# Reshaping a nanobody against a Nif11 domain protein

The target is a Nif11 domain-containing protein from *Synechococcus elongatus*.

Target sequence: MSQEQECRFVERVLNARLRQVGQQISAAEVESLLALSEIQRLIQMGYQFCDRLQQFASSQQRPPLDCLGEVALSCGMPADLGIAAYETLTAPRPHSIP

Starting nanobody, numbered sequentially like the target: EVQLVESGGGLVQPGGSLRLSCAASGFEIQWQQESWVRQAPGKGLEWIGTINYPHQMWYNPSLKSLVTISRDNSKNTLYLQMNSLRAEDTATYYCAAVNPYKNSKDINWRTYWGQGTTVTVSS

Predicted starting complex, target first:
């Protein structure tokens, strides 16, 4: 997993929360925050969610995205954060420049 | 203070329908994640479904044909519509909310639960 994927995850989570108060954060601002222990803990929660989602989905023989609501509840994690984690931290790179 | 209060439980005949309500206070449900969960007597928790902003919904595949989750944002209330009820649907029904804070800077999420409302399906 790359720091680029972690930045996109953090950017999505923070912007989802900041939008509720009419604010936003840029990608450059997110990069400056990555060293903060709270941000690193958020990233670890994202990885842990992805692991639990993959394990649960495999045990149910269902696509991971179909299991998000149940796993988010069991983890005590907002589903939008779980979607962000799955789409940024575990998904294959989009078809684009290598 | 975040609070969730379920209501609408009671006795219903098999084949009947019932709508449960979950009144939320201390946060606006339209921006958050809410779930319904039930617990039959002597059994573990069974997840029914989850609704999230803006309109994402997930349902337990075994219950999907029987239940519908919705929200009325003007009343700050979550609903569970249940149809074609059976004796095995007898349970205490709980609503839950994850991350019900208005402060978007808080990244320590937690789950809040109501006290539950009891549904008995019996002839």
């Amino acid at each position: 997993m790359s720091q680029e994927q972690e930045c996109r995850f953090v950017e999505r989570v923070l912007n989802a929360r900041l939008r509720q108060v009419g604010q936003q954060i840029s990608a450059a601002e997110v990069e400056s925050l990555l060293a903060l222990s709270e941000i690193q803990r958020l990233i670890q929660m994202g990885y842990q969610f992805c692991d639990r989602l993959q394990q649960f989905a495999s045990s149910q023989q269902r696509p991971p995205l179909d299991c998000l609501g149940e796993v988010a509840l069991s983890c005590g994690m907002p589903a939008d954060l779980g979607i962000a984690a799955y789409e940024t931290l575990t998904a294959p790179r989009p078809h684009s420049i290598p | 203070e975040v609070q969730l209060v379920e209501s609408g439980g009671g006795l219903v005949q098999p084949g009947g329908s019932l709508r449960l309500s979950c009144a939320a206070s201390g946060f606006e449900i339209q921006w958050q994640q809410e779930s319904w969960v039930r617990q039959a007597p002597g059994k573990g928790l069974e997840w029914i479904g989850t609704i999230n902003y803006p309109h994402q919904m997930w349902y337990n595949p075994s219950l999907k044909s029987l239940v519908t989750i919705s929200r009325d944002n003007s009343k700050n209330t979550l609903y569970l519509q249940m149809n074609s009820l059976r004796a095995e649907d007898t349970a205490t029904y709980y609503c839950a909310a994850v991350n019900p804070y208005k402060n978007s800077k808080d990244i320590n999420w937690r789950t809040y639960w109501g006290q539950g409302t009891t549904v008995t399906v019996s002839s």

All structures and binding outcomes here are computed predictions, not laboratory measurements.

## The CDR2 contacts around target Gly69

The first trial changes binder tryptophan 58 to histidine. In the starting design, Trp58 hydrogen bonds to the backbone of target Leu65 and lies against Asp66, Leu68, Gly69, Ala79 and Ile83. Predicted binding strength seems far lower than for the parent, meaning the best design so far, which is kept unless a variant beats it. No reliable pose emerges, probably because histidine's smaller, more polar ring cannot cover the same patch.

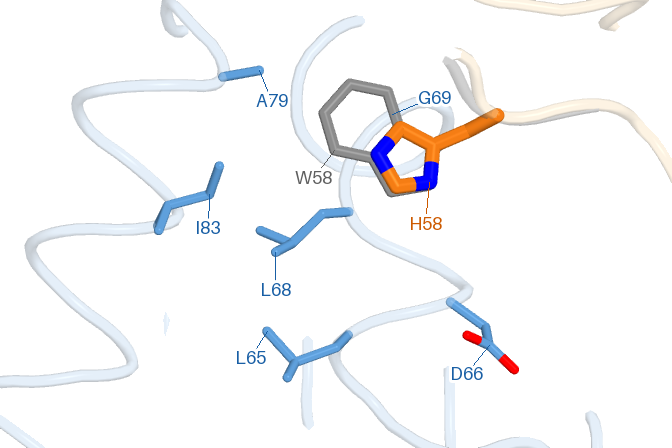
Tryptophan 58 (gray) to histidine (orange), overlaid on the parent's pose, with target Leu65, Asp66, Leu68, Gly69, Ala79 and Ile83 in blue. Here and below, any dashes link polar atoms that lie close in one sampled model; the description keeps to bonds found in a majority of the models.

Next comes binder threonine 50 to valine. Thr50 touches target Gly69 and hydrogen bonds to its backbone. Set against the parent, the variant's computed affinity comes out far behind, and its placement is uncertain. Valine has nearly threonine's shape but no hydroxyl, which suggests that the polar group matters here.

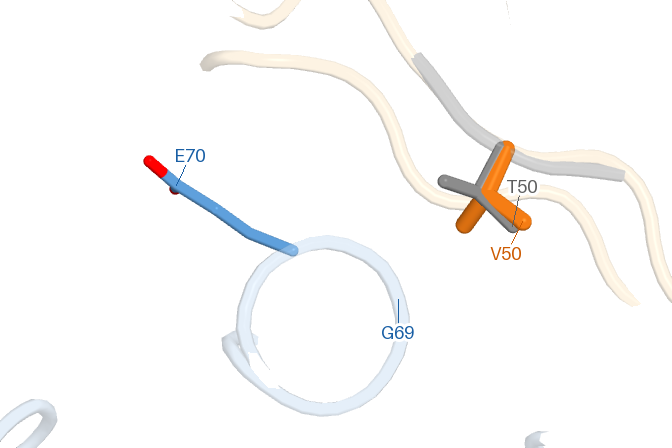
Threonine 50 to valine, overlaid on the parent's pose beside target Gly69 and Glu70.

## The nonpolar surface around target Leu42, Leu73 and Pro78

In the binder's CDR3, tryptophan 109 to aspartate replaces a ring that rests against target Leu42, Met45, Pro78 and Leu81. The modelled grip loosens greatly, and no convincing complex forms. A short, charged side chain is costly to remove from water, and these nonpolar neighbors presumably offer nothing in return.

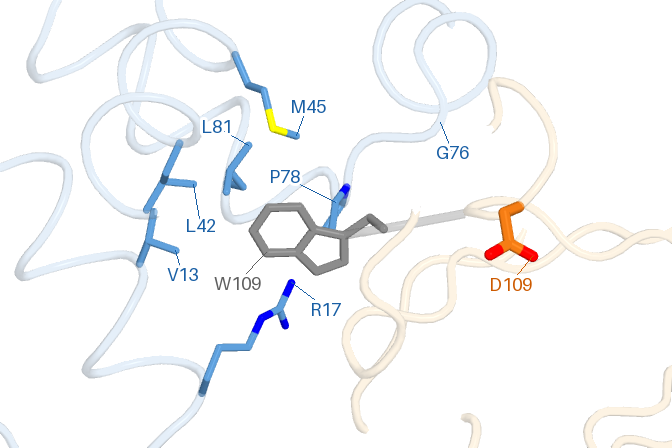
Tryptophan 109 to aspartate, overlaid on the parent's pose among target Leu42, Met45, Pro78 and Leu81.

Binder serine 35 to methionine alters a CDR1 residue that touches target Leu73. It leaves the predicted hold much looser than the parent's, with no dependable pose. Methionine ordinarily suits a leucine neighbor, so the likely problem is a lack of room for its longer chain.

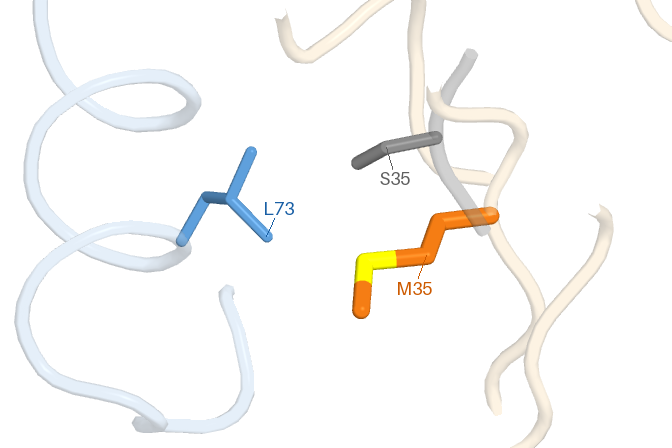
Serine 35 to methionine, beside target Leu73.

Binder valine 98 to phenylalanine enlarges a CDR3 side chain lying against the target loop of Gly76, Met77 and Pro78. The substitution sharply weakens predicted binding, and the binder cannot be placed with confidence. Compact valine probably lets this loop approach closely, whereas a rigid aromatic ring may hold the surfaces apart.

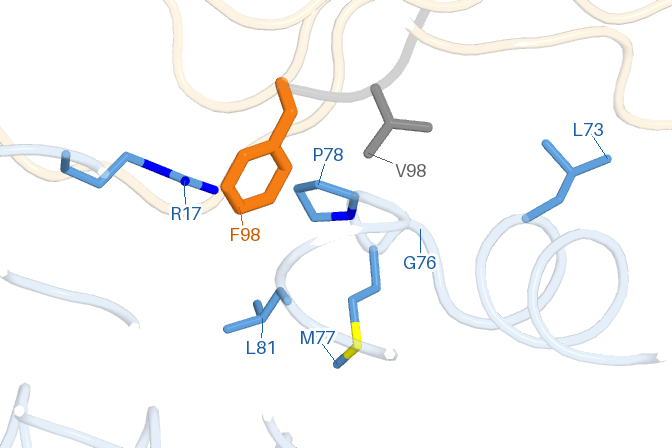
Valine 98 to phenylalanine, near target Gly76, Met77 and Pro78.

Further along CDR3, binder isoleucine 107 to phenylalanine replaces a residue touching target Glu38 and Leu42. Computed binding strength seems higher than for the parent, and this variant becomes the new parent. Phe107 keeps the contact with target Leu42 and reaches Leu14 and Ile39 in place of Glu38. Elsewhere, binder Tyr53 now meets target Arg19. The ring plausibly fills a hydrophobic space between helices that isoleucine only partly occupies.

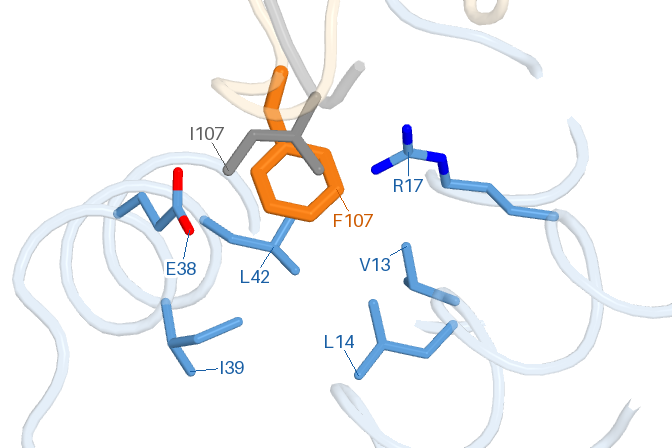
Isoleucine 107 to phenylalanine, among target Leu14, Glu38, Ile39 and Leu42.

## The ring side chains of CDR2 and CDR3

With Phe107 in place, the next trial changes binder tryptophan 58 to leucine. Trp58 still bonds to the target Leu65 backbone and covers the patch that includes Gly69 and Ile83. The variant's predicted affinity comes out behind the parent's. Leu58 only grazes target Gly69 and Ala79, and binder Thr50 no longer nestles against Gly69. Binder Pro61 trades target Arg62 for Asp66, while binder Asn52 gains target Asp80. Hydrophobic character alone apparently cannot replace tryptophan's breadth and hydrogen bond.

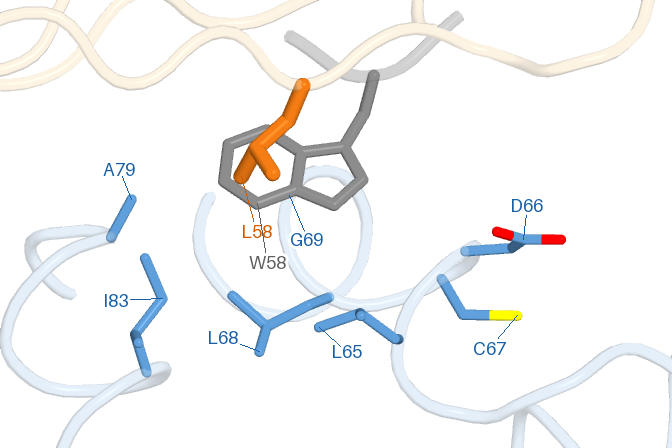
Tryptophan 58 to leucine, near target Leu65, Gly69, Ala79 and Ile83.

The binder is next altered by proline 100 to leucine, at a CDR3 position with no lasting target contact. Its predicted grip is greatly loosened, and no trustworthy pose remains. Direct contacts do not explain this. Proline restricts the backbone, so it may shape the loop that presents Phe107 and Trp109.

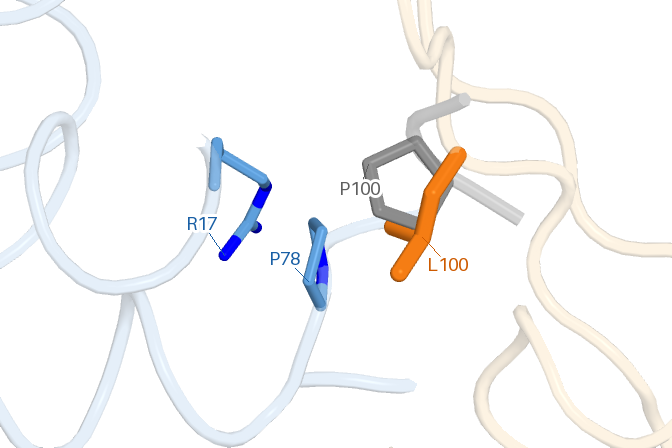
Proline 100 to leucine, with target Arg17 and Pro78.

Binder tryptophan 109 to aspartate is now tried on the Phe107 parent, where the tryptophan again touches target Leu42, Met45, Pro78 and Leu81. It leaves the computed hold far looser, once more without a reliable complex. The added ring at 107 evidently cannot make up for putting a charge in this hydrophobic site.

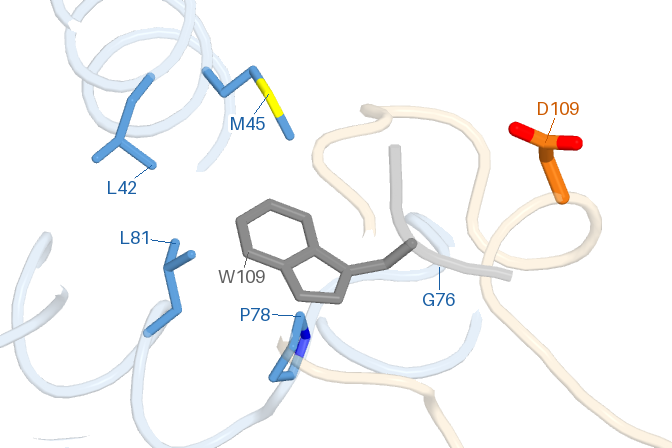
Tryptophan 109 to aspartate, overlaid on the parent's pose with target Leu42, Met45, Gly76, Pro78 and Leu81.

Binder tyrosine 53 to tryptophan changes the CDR2 ring that leans on target Arg19. This weakens predicted binding. Trp53 makes only glancing contact with the arginine. Although both rings can pair well with arginine, the bulkier one may be unable to adopt a useful angle here.

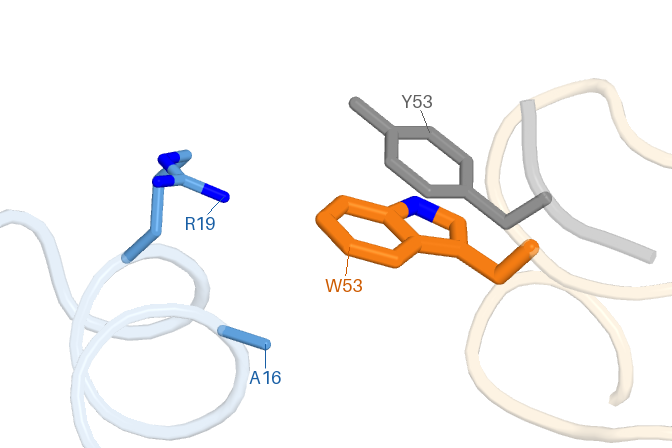
Tyrosine 53 to tryptophan, near target Ala16 and Arg19.

## Side chains facing the target helices

Binder serine 35 to lysine returns to the small residue beside target Leu73. Modelled binding strength seems far lower than for the parent, and the binder finds no clear position. Lysine brings a charge to a nonpolar neighbor, but since uncharged methionine also fares badly, excess length is the likelier shared cause.

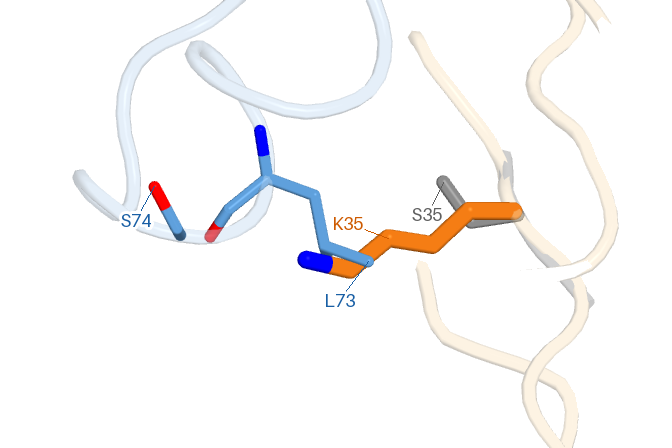
Serine 35 to lysine, overlaid on the parent's pose beside target Leu73 and Ser74.

Binder phenylalanine 107 to glutamine replaces the ring touching target Leu14, Ile39 and Leu42. Against the parent, expected affinity comes out far behind, with no credible pose. A flexible amide seems poorly suited to these oily neighbors. That fits the order at this position, where phenylalanine leads, isoleucine supports a complex and glutamine does not.

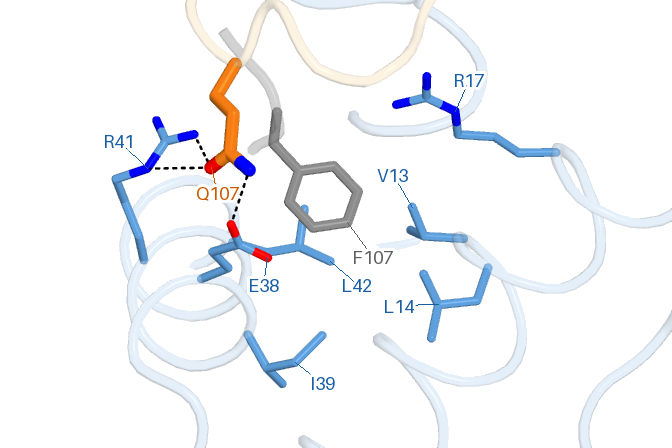
Phenylalanine 107 to glutamine, among target Leu14, Arg17, Ile39 and Leu42.

Binder threonine 50 to serine removes a methyl group from the residue that touches target Gly69 and bonds to its backbone. The predicted grip loosens greatly, and the docking becomes uncertain. Valine keeps the branching and serine keeps the hydroxyl, yet neither suffices. The site probably needs both, with the methyl filling space and helping to orient the hydroxyl.

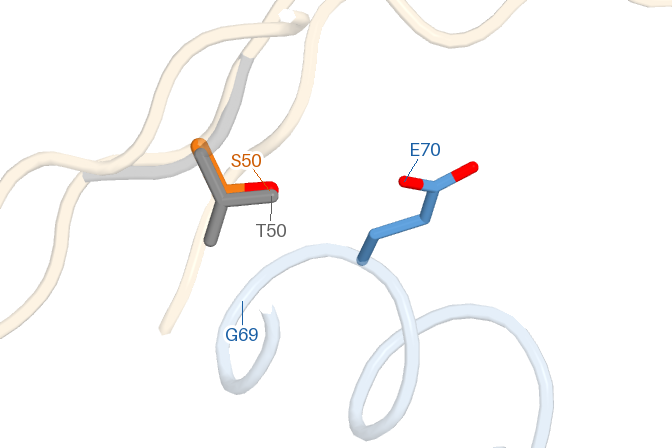
Threonine 50 to serine, overlaid on the parent's pose beside target Gly69 and Glu70.

Binder tyrosine 53 to phenylalanine takes the hydroxyl off the ring next to target Arg19. This leaves the modelled hold much looser than the parent's, and no dependable pose results. Tyr53 shows no hydrogen bond to the target, so its contacts do not explain so large a loss. A polar group on the ring may help, which would fit the milder loss with tryptophan.

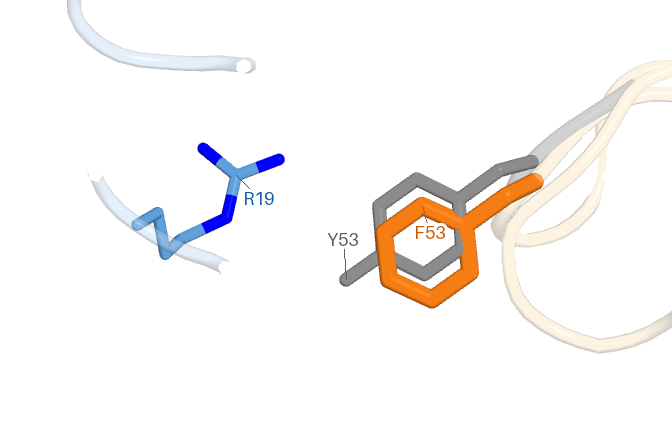
Tyrosine 53 to phenylalanine, beside target Arg19.

## Along the target helix from Ala79 to Glu87

In the binder's CDR1, glutamine 33 to glycine removes a side chain that touches target Ala79 and hydrogen bonds to its backbone. The substitution improves predicted binding, and Gly33 joins Phe107 in the parent. Glycine makes no consistent target contact, but binder Asn52 now touches target Asp80. These contacts do not fully explain the gain. Removing the side chain may relieve crowding or let the backbone relax enough to outweigh a lost hydrogen bond.

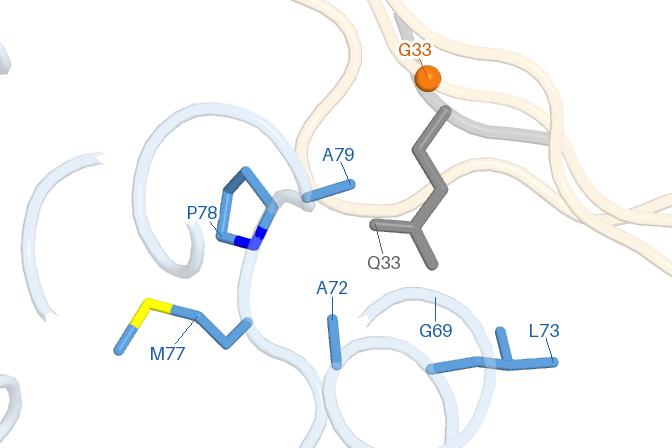
Glutamine 33 to glycine, near target Leu73, Pro78 and Ala79.

Binder glutamine 56 to tyrosine alters a CDR2 residue resting on target Ile83. Predicted binding strength seems higher than for the parent, so Tyr56 is carried forward too. It keeps the Ile83 contact and adds a hydrogen bond to target Glu87, while binder Gln32 gains one to target Gln20. Tyrosine likely suits this mixed surface, offering a ring to the isoleucine and a hydroxyl to the glutamate one helical turn away.

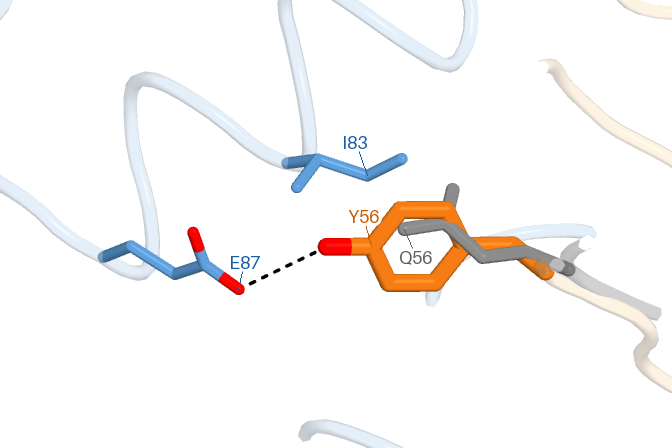
Glutamine 56 to tyrosine, with target Ile83 and Glu87.

Binder tryptophan 58 to tyrosine replaces a residue that, in this parent, bonds to the target Leu65 backbone and touches Asp66, Leu68, Gly69 and Ile83. Computed affinity comes out far behind the parent's. The pose shifts, leaving Tyr58 without a stable contact. Binder Ser35 loses target Leu73, binder Tyr56 loses target Ile83, and binder Phe107 exchanges target Arg17 for Met45. Together with histidine and leucine, this suggests that the site depends on tryptophan's fused rings and the placement of its NH group.

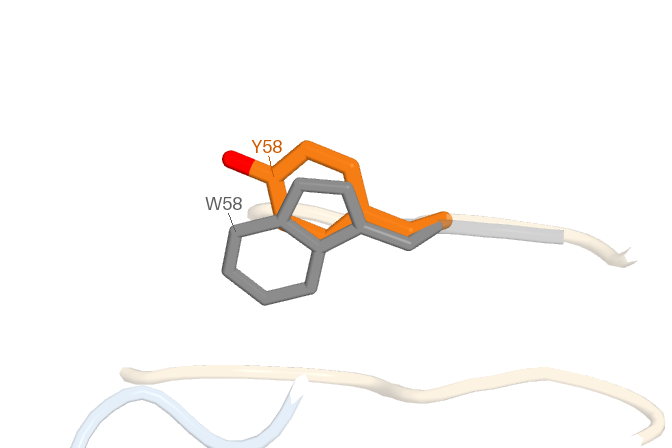
Tryptophan 58 to tyrosine, with the parent overlaid on the variant's pose and no target residue near enough to draw.

## The interface as a whole

The best design combines isoleucine 107 to phenylalanine, glutamine 33 to glycine and glutamine 56 to tyrosine. It is predicted to bind far better than the starting nanobody, with moderate confidence in the modelled interface.

Final sequence: EVQLVESGGGLVQPGGSLRLSCAASGFEIQWQGESWVRQAPGKGLEWIGTINYPHYMWYNPSLKSLVTISRDNSKNTLYLQMNSLRAEDTATYYCAAVNPYKNSKDFNWRTYWGQGTTVTVSS

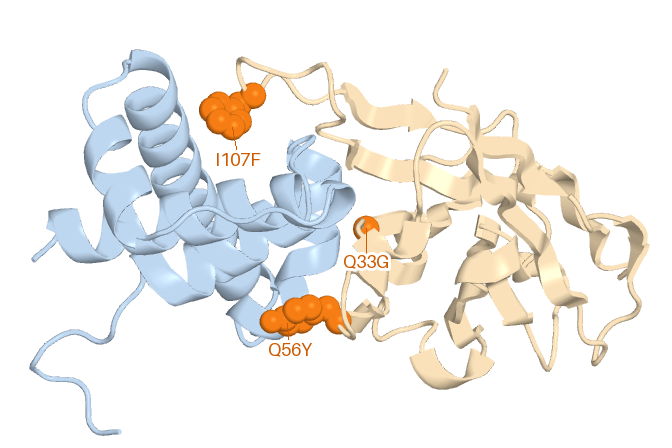
The final complex, with the target pale blue, the binder pale orange and the side chains that differ from the start as orange spheres.

The predictions favor a binder anchored by large aromatic side chains in two areas. In CDR3, Phe107 and Trp109 cover the hydrophobic surface formed by target Leu14, Ile39, Leu42, Met45, Pro78 and Leu81. In CDR2, Trp58 spans target Gly69 and Ile83 while bonding to the Leu65 backbone. Tyrosines are favored in support, at binder position 56 against target Ile83 and Glu87, and at binder position 53 against target Arg19.

Around these anchors, the predictions favor compact binder residues: glycine at 33, serine at 35, valine at 98, and threonine, with both its hydroxyl and its methyl, at 50. They also favor keeping Pro100, although it makes no lasting contact. They disfavor long or bulky side chains at 35 and 98, polar or charged replacements at 107 and 109, and even seemingly conservative exchanges at 50, 53 and 58.